The target was the phosphocarrier protein HPr from Lacrimispora.

Target sequence: MKTFDYTVKGQSGIHARPAVKLAMESQKYKSKIMIFLDGKIADASDVMAIMEMNIKFGDIIKVEMTGADEELAYKNLRNFLLNNLPN

Starting nanobody, numbered sequentially along the chain: QVQLQESGGGLVQAGGSLRLSCAASGTIFSAYFMGWYRQAPGKERELVAGIFSDGDTSYADSVKSRFTISRDNAKNTVYLQMNSLKPEDTAVYYCAAIDVRGGAREYWGQGTQVTVSS

The two are predicted to dock like this:
């Protein structure tokens, strides 16, 4: 199991467009990828679950990856969140 | 309440094309994110293409440049044009609608089978 924290930088948070892009990235990996915020949990491949998290600018989310490719998922997903979510 | 009905699936030779349609009934089609998902036997369901209310689109890398999603708000219909089909595109394709405003809700069609023979 690999985990990291990510501070949301997009001014609109992780709304519909970033949620779709995150789900499409997350589904590339065999690992189960979970997002945690304030007692809420979402599967990172599930667009609606991510949107229901109501993740806003400045929120700190925890990302947890478990599976055979968790090291690759960790590296790539961390870089994706830092570089690829629209504002 | 939204109901979705897919059509246009079938059997096609590798390299061929198909156009899937998803007809939506209900009140607020133009405000929804519309997506095409697929699920092959033994695999998890995958989001392959999506289109937002303003026409912005997103594609999975596995289908980029081969698949094109479009929407016709006047007909409450979403399309998936699938070109250069490969056997690995064989799956049940599902249309989904997600209300991206507050109180997010999702709706699913029954699915349409696409089979690509080599």
């Amino acid at each position: 199991m690999k985990t990291f924290d990510y501070t949301v930088k997009g001014q609109s948070g992780i709304h519909a467009r970033p949620a779709v892009k995150l789900a499409m990235e997350s589904q590339k990996y065999k690992s189960k990828i979970m997002i945690f915020l304030d007692g809420k949990i979402a599967d990172a491949s599930d667009v609606m679950a991510i949107m229901e998290m109501n993740i806003k600018f400045g929120d700190i989310i925890k990302v947890e990856m478990t599976g055979a490719d968790e090291e690759l998922a960790y590296k790539n997903l961390r870089n994706f969140l830092l570089n690829n979510l629209p504002n | 309440q939204v109901q979705l009905q897919e059509s246009g699936g079938g059997l096609v030779q590798a390299g061929g094309s198909l156009r899937l349609s998803c007809a939506a009934s209900g009140t607020i089609f133009s405000a929804y994110f519309m997506g095409w998902y697929r699920q092959a036997p033994g695999k998890e369901r995958e989001l392959v293409a999506g289109i937002f209310s303003d026409g912005d689109t997103s594609y999975a890398d596995s289908v980029k440049s081969r698949f094109t999603i479009s929407r016709d708000n006047a007909k409450n219909t979403v399309y998936l044009q699938m070109n250069s089909l490969k056997p690995e595109d064989t799956a049940v394709y599902y249309c989904a609608a997600i209300d991206v405003r507050g109180g997010a809700r999702e709706y699913w069609g029954q699915g349409t089978q696409v089979t690509v023979s080599s």

Every structure and every effect on binding described here came from computation, and none was measured by experiment.

## Candidate 1: position 33

We begin in the binder's CDR1 with Phe33→His, for which the calculation gave weaker binding than for the starting design. The phenylalanine had rested against the target's Val20. Histidine met the target's Ala16 instead, and the binder's Ile98 lost touch with the target's Val47. A smaller, more polar ring was probably a poorer partner for these nonpolar side chains, and the starting design remained the incumbent.

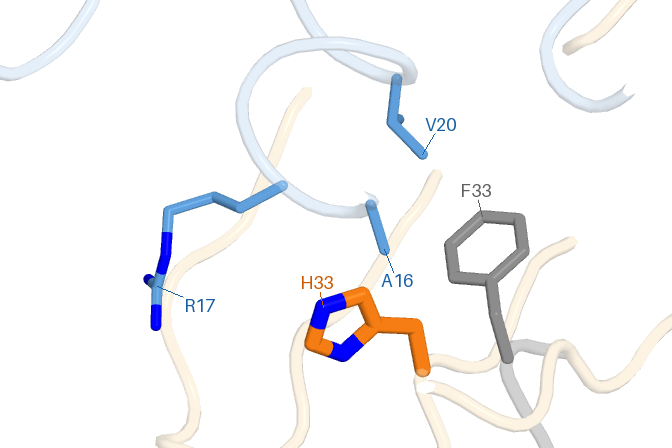
Phe33→His is shown near the target's Ala16, Arg17 and Val20, with the old side chain in gray, the new one in orange and target residues in blue. These views use one predicted model apiece and draw its polar contacts as dashes; the description keeps to bonds found in a majority of the models.

## Candidate 2: position 52

For Phe52→Ser, in CDR2, the prediction was a large loss of binding. Phe52 had lain against Arg17 and Val20 on a target helix, where an aromatic ring can cover both the arginine's long side chain and the valine's methyl groups. Serine offers almost none of that surface, which may explain the loss, although the candidate could not be placed reliably enough to read its contacts.

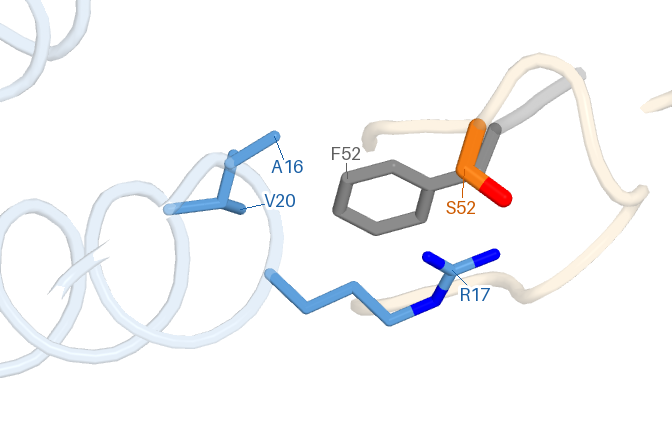
Phe52→Ser is shown with the target's Ala16, Arg17 and Val20, with the variant laid onto the earlier design's pose.

## Candidate 3: position 99

Computationally, the binder carrying Asp99→Asn bound about as well as the incumbent. This CDR3 aspartate had made no consistent contact with the target. Asparagine just grazed the target's Met51, while the binder's neighboring Ile98 let go of that methionine. The charge at position 99 seemed to matter little, and the replacement was not kept.

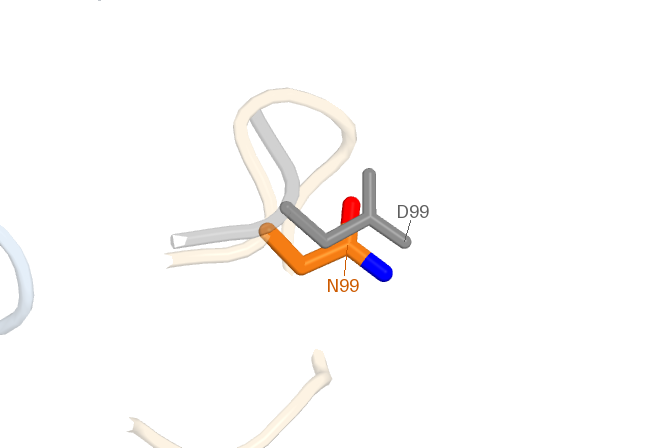
Asp99→Asn is shown alone, as no target residue is close enough to be drawn.

## Candidate 4: position 50

Next came Gly50→Phe in CDR2, and its predicted binding was better than the incumbent's. Glycine, with no side chain, had only brushed the target's Met24, whereas phenylalanine settled against both Val20 and Met24. The likely benefit was that nonpolar bulk now filled a space beside the helix.

The neighbors adjusted too. The binder's Phe33 moved from Val20 to Ala16 and Arg17, and its framework residue Leu47 picked up Ala23. In CDR3, Ile98 lost the target's Val47 and Val100 lost Met51. This candidate became the incumbent.

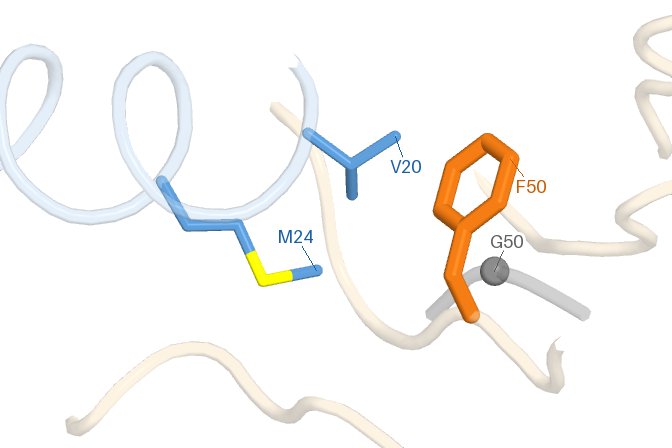
Gly50→Phe is shown with the target's Val20 and Met24.

## Candidate 5: position 33

As far as modelled binding went, Phe33→Tyr in CDR1 was detrimental. Both rings lay against the target's Ala16 and Arg17, so the contacts did not explain the difference. Tyrosine adds a hydroxyl, which can be costly to bury without a partner. Together with the histidine result, this suggested a preference for a wholly nonpolar ring, and Phe33 stayed.

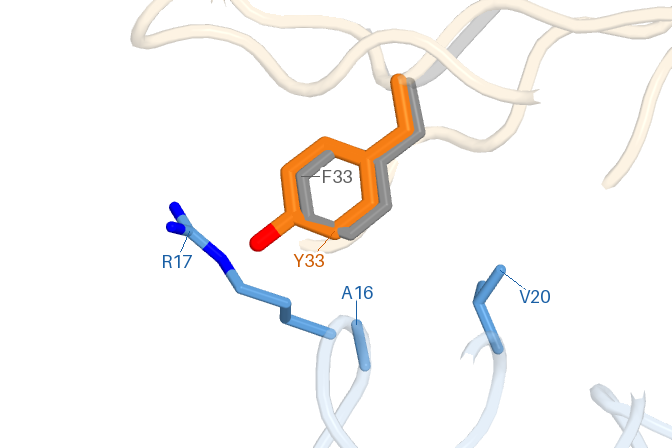
Phe33→Tyr is shown with the target's Ala16, Arg17 and Val20.

## Candidate 6: positions 52 and 54

The CDR2 pair Phe52→Glu/Asp54→Tyr was computed to bind far more weakly than the incumbent. There, Phe52 had covered the target's Arg17, Val20 and Lys21, and Asp54 had formed a salt bridge with Arg17. The pair removed both the nonpolar cover and the bridging carboxylate, and no trustworthy arrangement of the complex emerged. This candidate alone could not tell us how much each replacement cost.

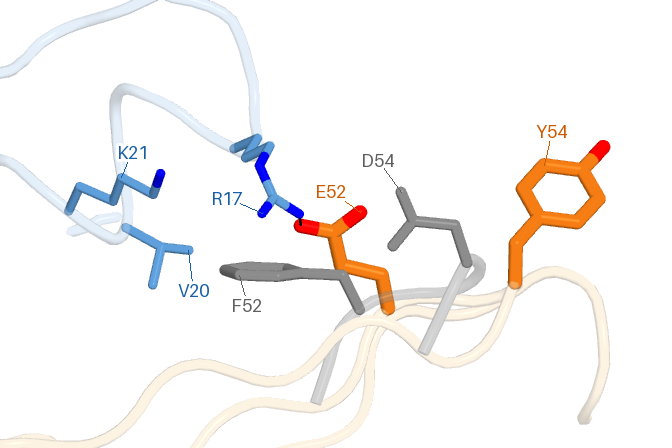
Phe52→Glu/Asp54→Tyr is shown with the target's Arg17, Val20 and Lys21.

## Candidate 7: position 106

For Glu106→Gly, in CDR3, the prediction was essentially no change. Glutamate had leaned on the target's Met48. Glycine hardly reached it, but the binder's Ile98 gained a contact with that methionine. A methionine offers a carboxylate no charge to pair with, so the glutamate may have contributed little to begin with. The incumbent stood.

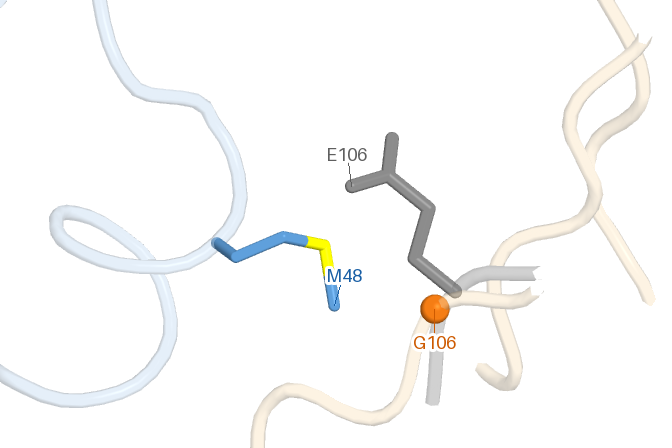
Glu106→Gly is shown with the target's Met48.

## Candidate 8: positions 52 and 100

In the model, Phe52→Met/Val100→Ser bound less well than the incumbent. Methionine, in CDR2, retained the target's Arg17 and Val20 but not Lys21. In CDR3, valine had touched the target's Ala16, and serine found no lasting partner.

Elsewhere, the binder's Leu47 lost Ala23, Phe50 lost Met24, and Asp56 lost a salt bridge to Lys21, although Ile98 regained the target's Val47. A flexible methionine may have only partly substituted for the ring, but the loss of valine's nonpolar surface could also have been responsible. Neither replacement was kept.

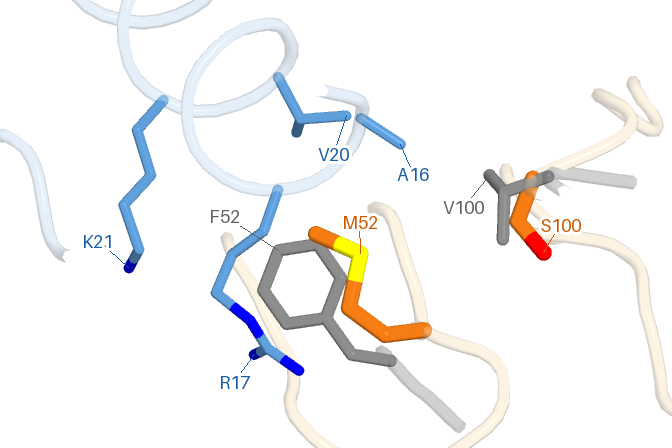
Phe52→Met/Val100→Ser is shown with the target's Ala16, Arg17, Val20 and Lys21.

## Candidate 9: positions 52 and 106

With Phe52→Trp/Glu106→Tyr, predicted binding was judged far worse than the incumbent's. Tryptophan held on to the target's Arg17 but gave up Val20 and Lys21, while tyrosine lay against Met48 as glutamate had. The binder's Phe33 also lost Arg17, Phe50 lost Met24, and the salt bridge from Asp56 to Lys21 disappeared.

Those losses clustered along the helix facing position 52, hinting that the larger ring fitted poorly. Tyrosine was not tested alone, however, so we cannot clear it.

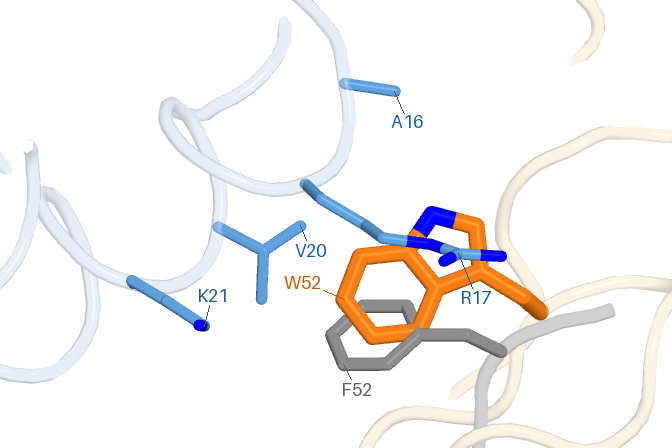
Phe52→Trp is shown with the target's Ala16, Arg17, Val20 and Lys21.

## Candidate 10: position 58

For computed binding, Ser58→Gly in CDR2 was roughly neutral. Serine had rested on the target's Met24, which glycine only skimmed. The binder's Phe33 shifted from Ala16 and Arg17 back to Val20, Ile98 gained the target's Val47 and Met48, and Leu47 lost Ala23. Either the serine had added little or these shifts compensated for it, and the incumbent was retained.

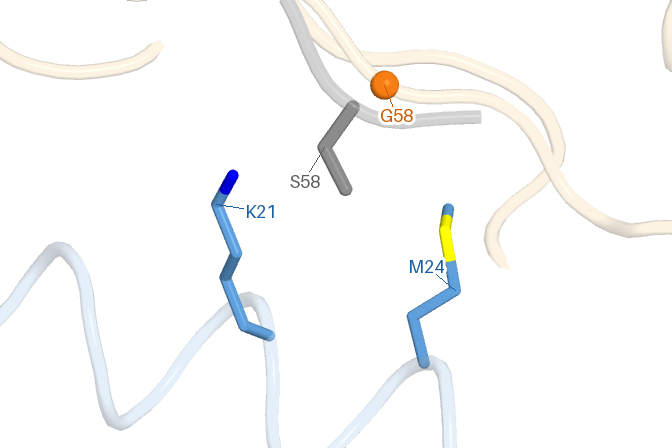
Ser58→Gly is shown with the target's Lys21 and Met24.

## Candidate 11: position 52

The calculation for Phe52→Asp gave much weaker binding. Aspartate formed a salt bridge with the target's Arg17, in place of the ring's contacts with Arg17, Val20 and Lys21. The binder's Leu47 drew away from Ala23 and Gln27, and Phe50 from Met24, though Ile98 gained Met48.

Notice that a new salt bridge did not rescue this candidate. The binder already offered nearby acids at positions 54 and 56, and another was apparently a poor trade for nonpolar cover.

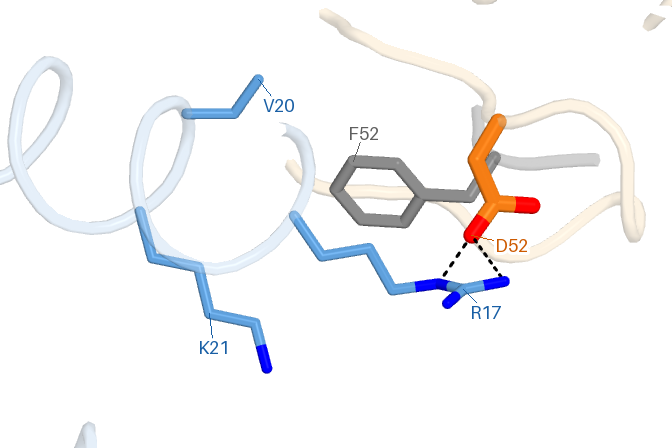
Phe52→Asp is shown with the target's Arg17, Val20 and Lys21.

## Candidate 12: position 50

For Phe50→Val, the predicted result was a gain over the incumbent. Valine kept the contact with the target's Val20 and gave up Met24. Around it, the binder's Phe33 gained Val20 and Met51 while losing Arg17, Phe52 gained Ala16, and Leu47 stopped resting against Ala23 and Gln27.

So at position 50, phenylalanine had outperformed glycine, and valine now outperformed phenylalanine. One reading is that the site needed a nonpolar side chain, but a compact one left the neighboring rings more room to settle. The design with Val50 became the incumbent.

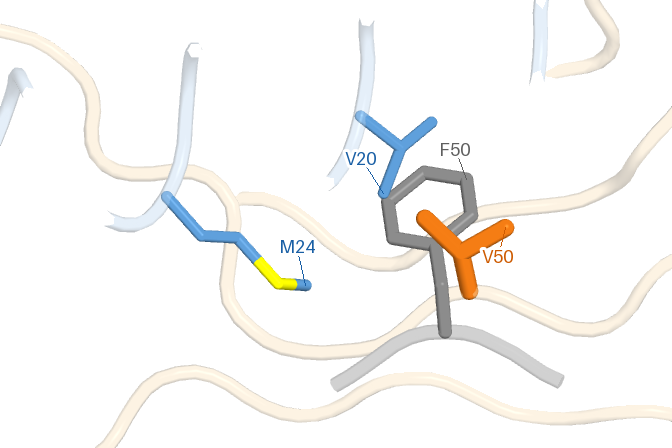
Phe50→Val is shown with the target's Val20 and Met24.

## Candidate 13: position 106

Computationally, the binder with Glu106→Ser bound comparably to the incumbent. Serine touched the target's Met48 just as glutamate had. As with glycine earlier, neither the charge nor the length of this CDR3 side chain appeared to be needed, but removing them brought no advantage, and Glu106 stayed.

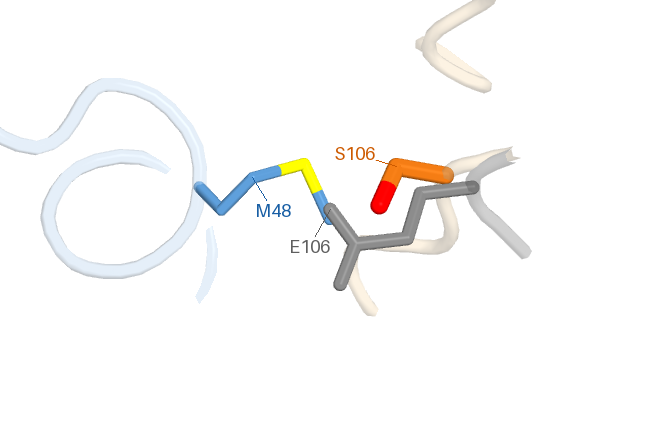
Glu106→Ser is shown with the target's Met48.

## Candidate 14: positions 58 and 104

With Ser58→Asn/Ala104→Gly, predicted binding improved on the incumbent. In CDR2, serine had contacted the target's Met24, and the longer asparagine reached Val20 as well. In CDR3, Ala104 had no stable contact in the incumbent, while glycine came lightly up against the target's Met48 and Glu52. The binder's Asp61 also no longer sat near the like charge of the target's Glu25.

Wider coverage of the helix, a more flexible loop or reduced repulsion could each have helped, and neither replacement can take the credit alone. Both were carried into the new incumbent.

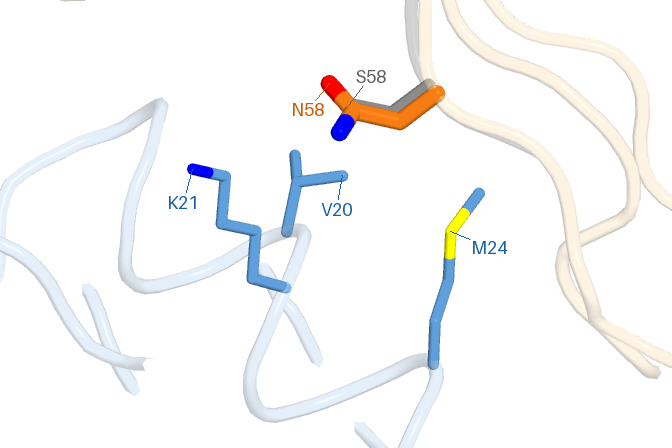
Ser58→Asn is shown with the target's Val20, Lys21 and Met24.

## Candidate 15: position 106

On this incumbent, Glu106→Ser was about neutral for modelled binding. Serine made only glancing contact with the target's Met48, where glutamate had rested, and the binder's Asp61 was again close to the target's Glu25. That the result held steady suggested neither feature weighed heavily. The replacement was not adopted.

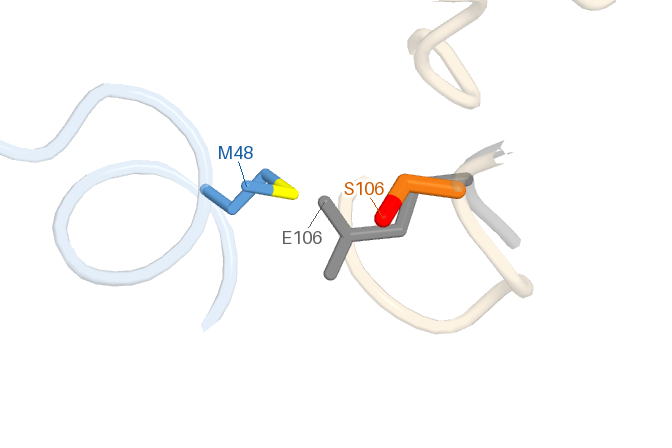
Glu106→Ser is shown beside the target's Met48.

## Candidate 16: position 52

Phe52→Glu was computed to bind far more weakly than the incumbent, whose ring spanned the target's Ala16, Arg17 and Val20. With glutamate, the complex could not be modelled with any certainty. This time no second replacement was involved, so glutamate alone was enough to cause the predicted loss, probably because a charged side chain could not supply the ring's nonpolar surface. Phe52 stayed.

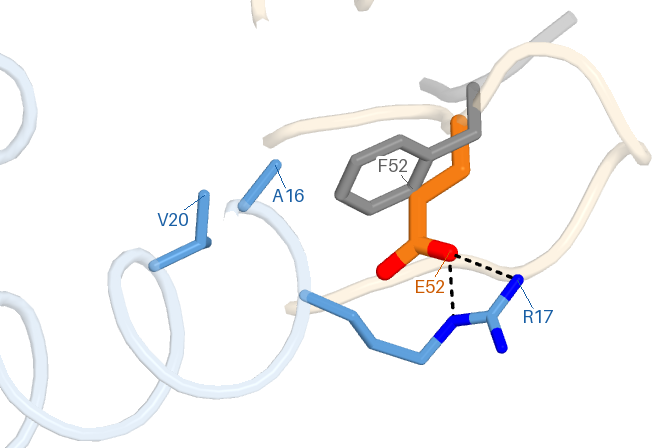
Phe52→Glu is shown with the target's Ala16, Arg17 and Val20.

## What this target wants from a binder

The best design overall was candidate 14, which carried Gly50→Val/Ser58→Asn/Ala104→Gly relative to the start. It was predicted to bind far better than the starting nanobody, and its interface was modelled with confidence.

Final sequence: QVQLQESGGGLVQAGGSLRLSCAASGTIFSAYFMGWYRQAPGKERELVAVIFSDGDTNYADSVKSRFTISRDNAKNTVYLQMNSLKPEDTAVYYCAAIDVRGGGREYWGQGTQVTVSS

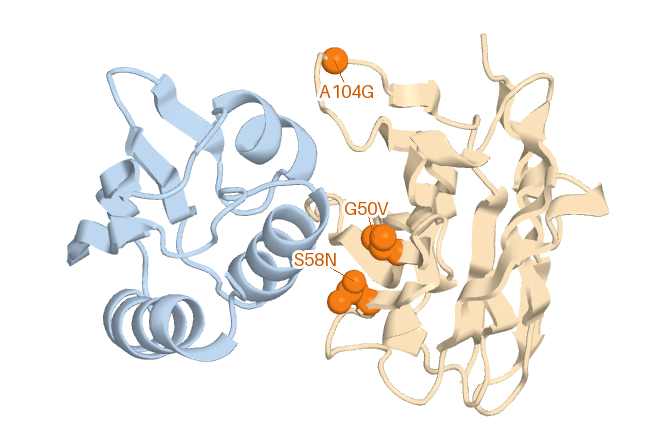
The whole final complex is shown with the target in pale blue, the binder in pale orange and the side chains that differ from the start as orange spheres.

The predictions favored a close nonpolar fit around the target's Val20. The binder's Phe52 covered Ala16, Arg17 and Val20, and every candidate that replaced it fared worse. Phe33 met Ala16, Val20 and Met51, and was preferred to both more polar rings. Position 50 did best with a compact valine, and Asn58, favored in combination with Gly104, extended the cover across Val20 and Met24.

Around that core, the binder's Asp54 and Asp56 formed salt bridges with Arg17, and Asp61 formed one with Lys28. Leu47 lay against Met24 and made a backbone hydrogen bond to Gln27, while Ile98 and Glu106 met Met48. Of these binder residues, only Glu106 was replaced on its own, and it tolerated glycine and serine, much as Asp99 tolerated asparagine.

The predictions argued against small polar or acidic residues at position 52, even one that made a salt bridge, and less directly against methionine or tryptophan there. They also disfavored polar rings at position 33 and an empty space at position 50. What they favored was phenylalanine at 33 and 52, a modest nonpolar side chain at 50, and acids kept around that core, facing the target's arginine and lysine side chains.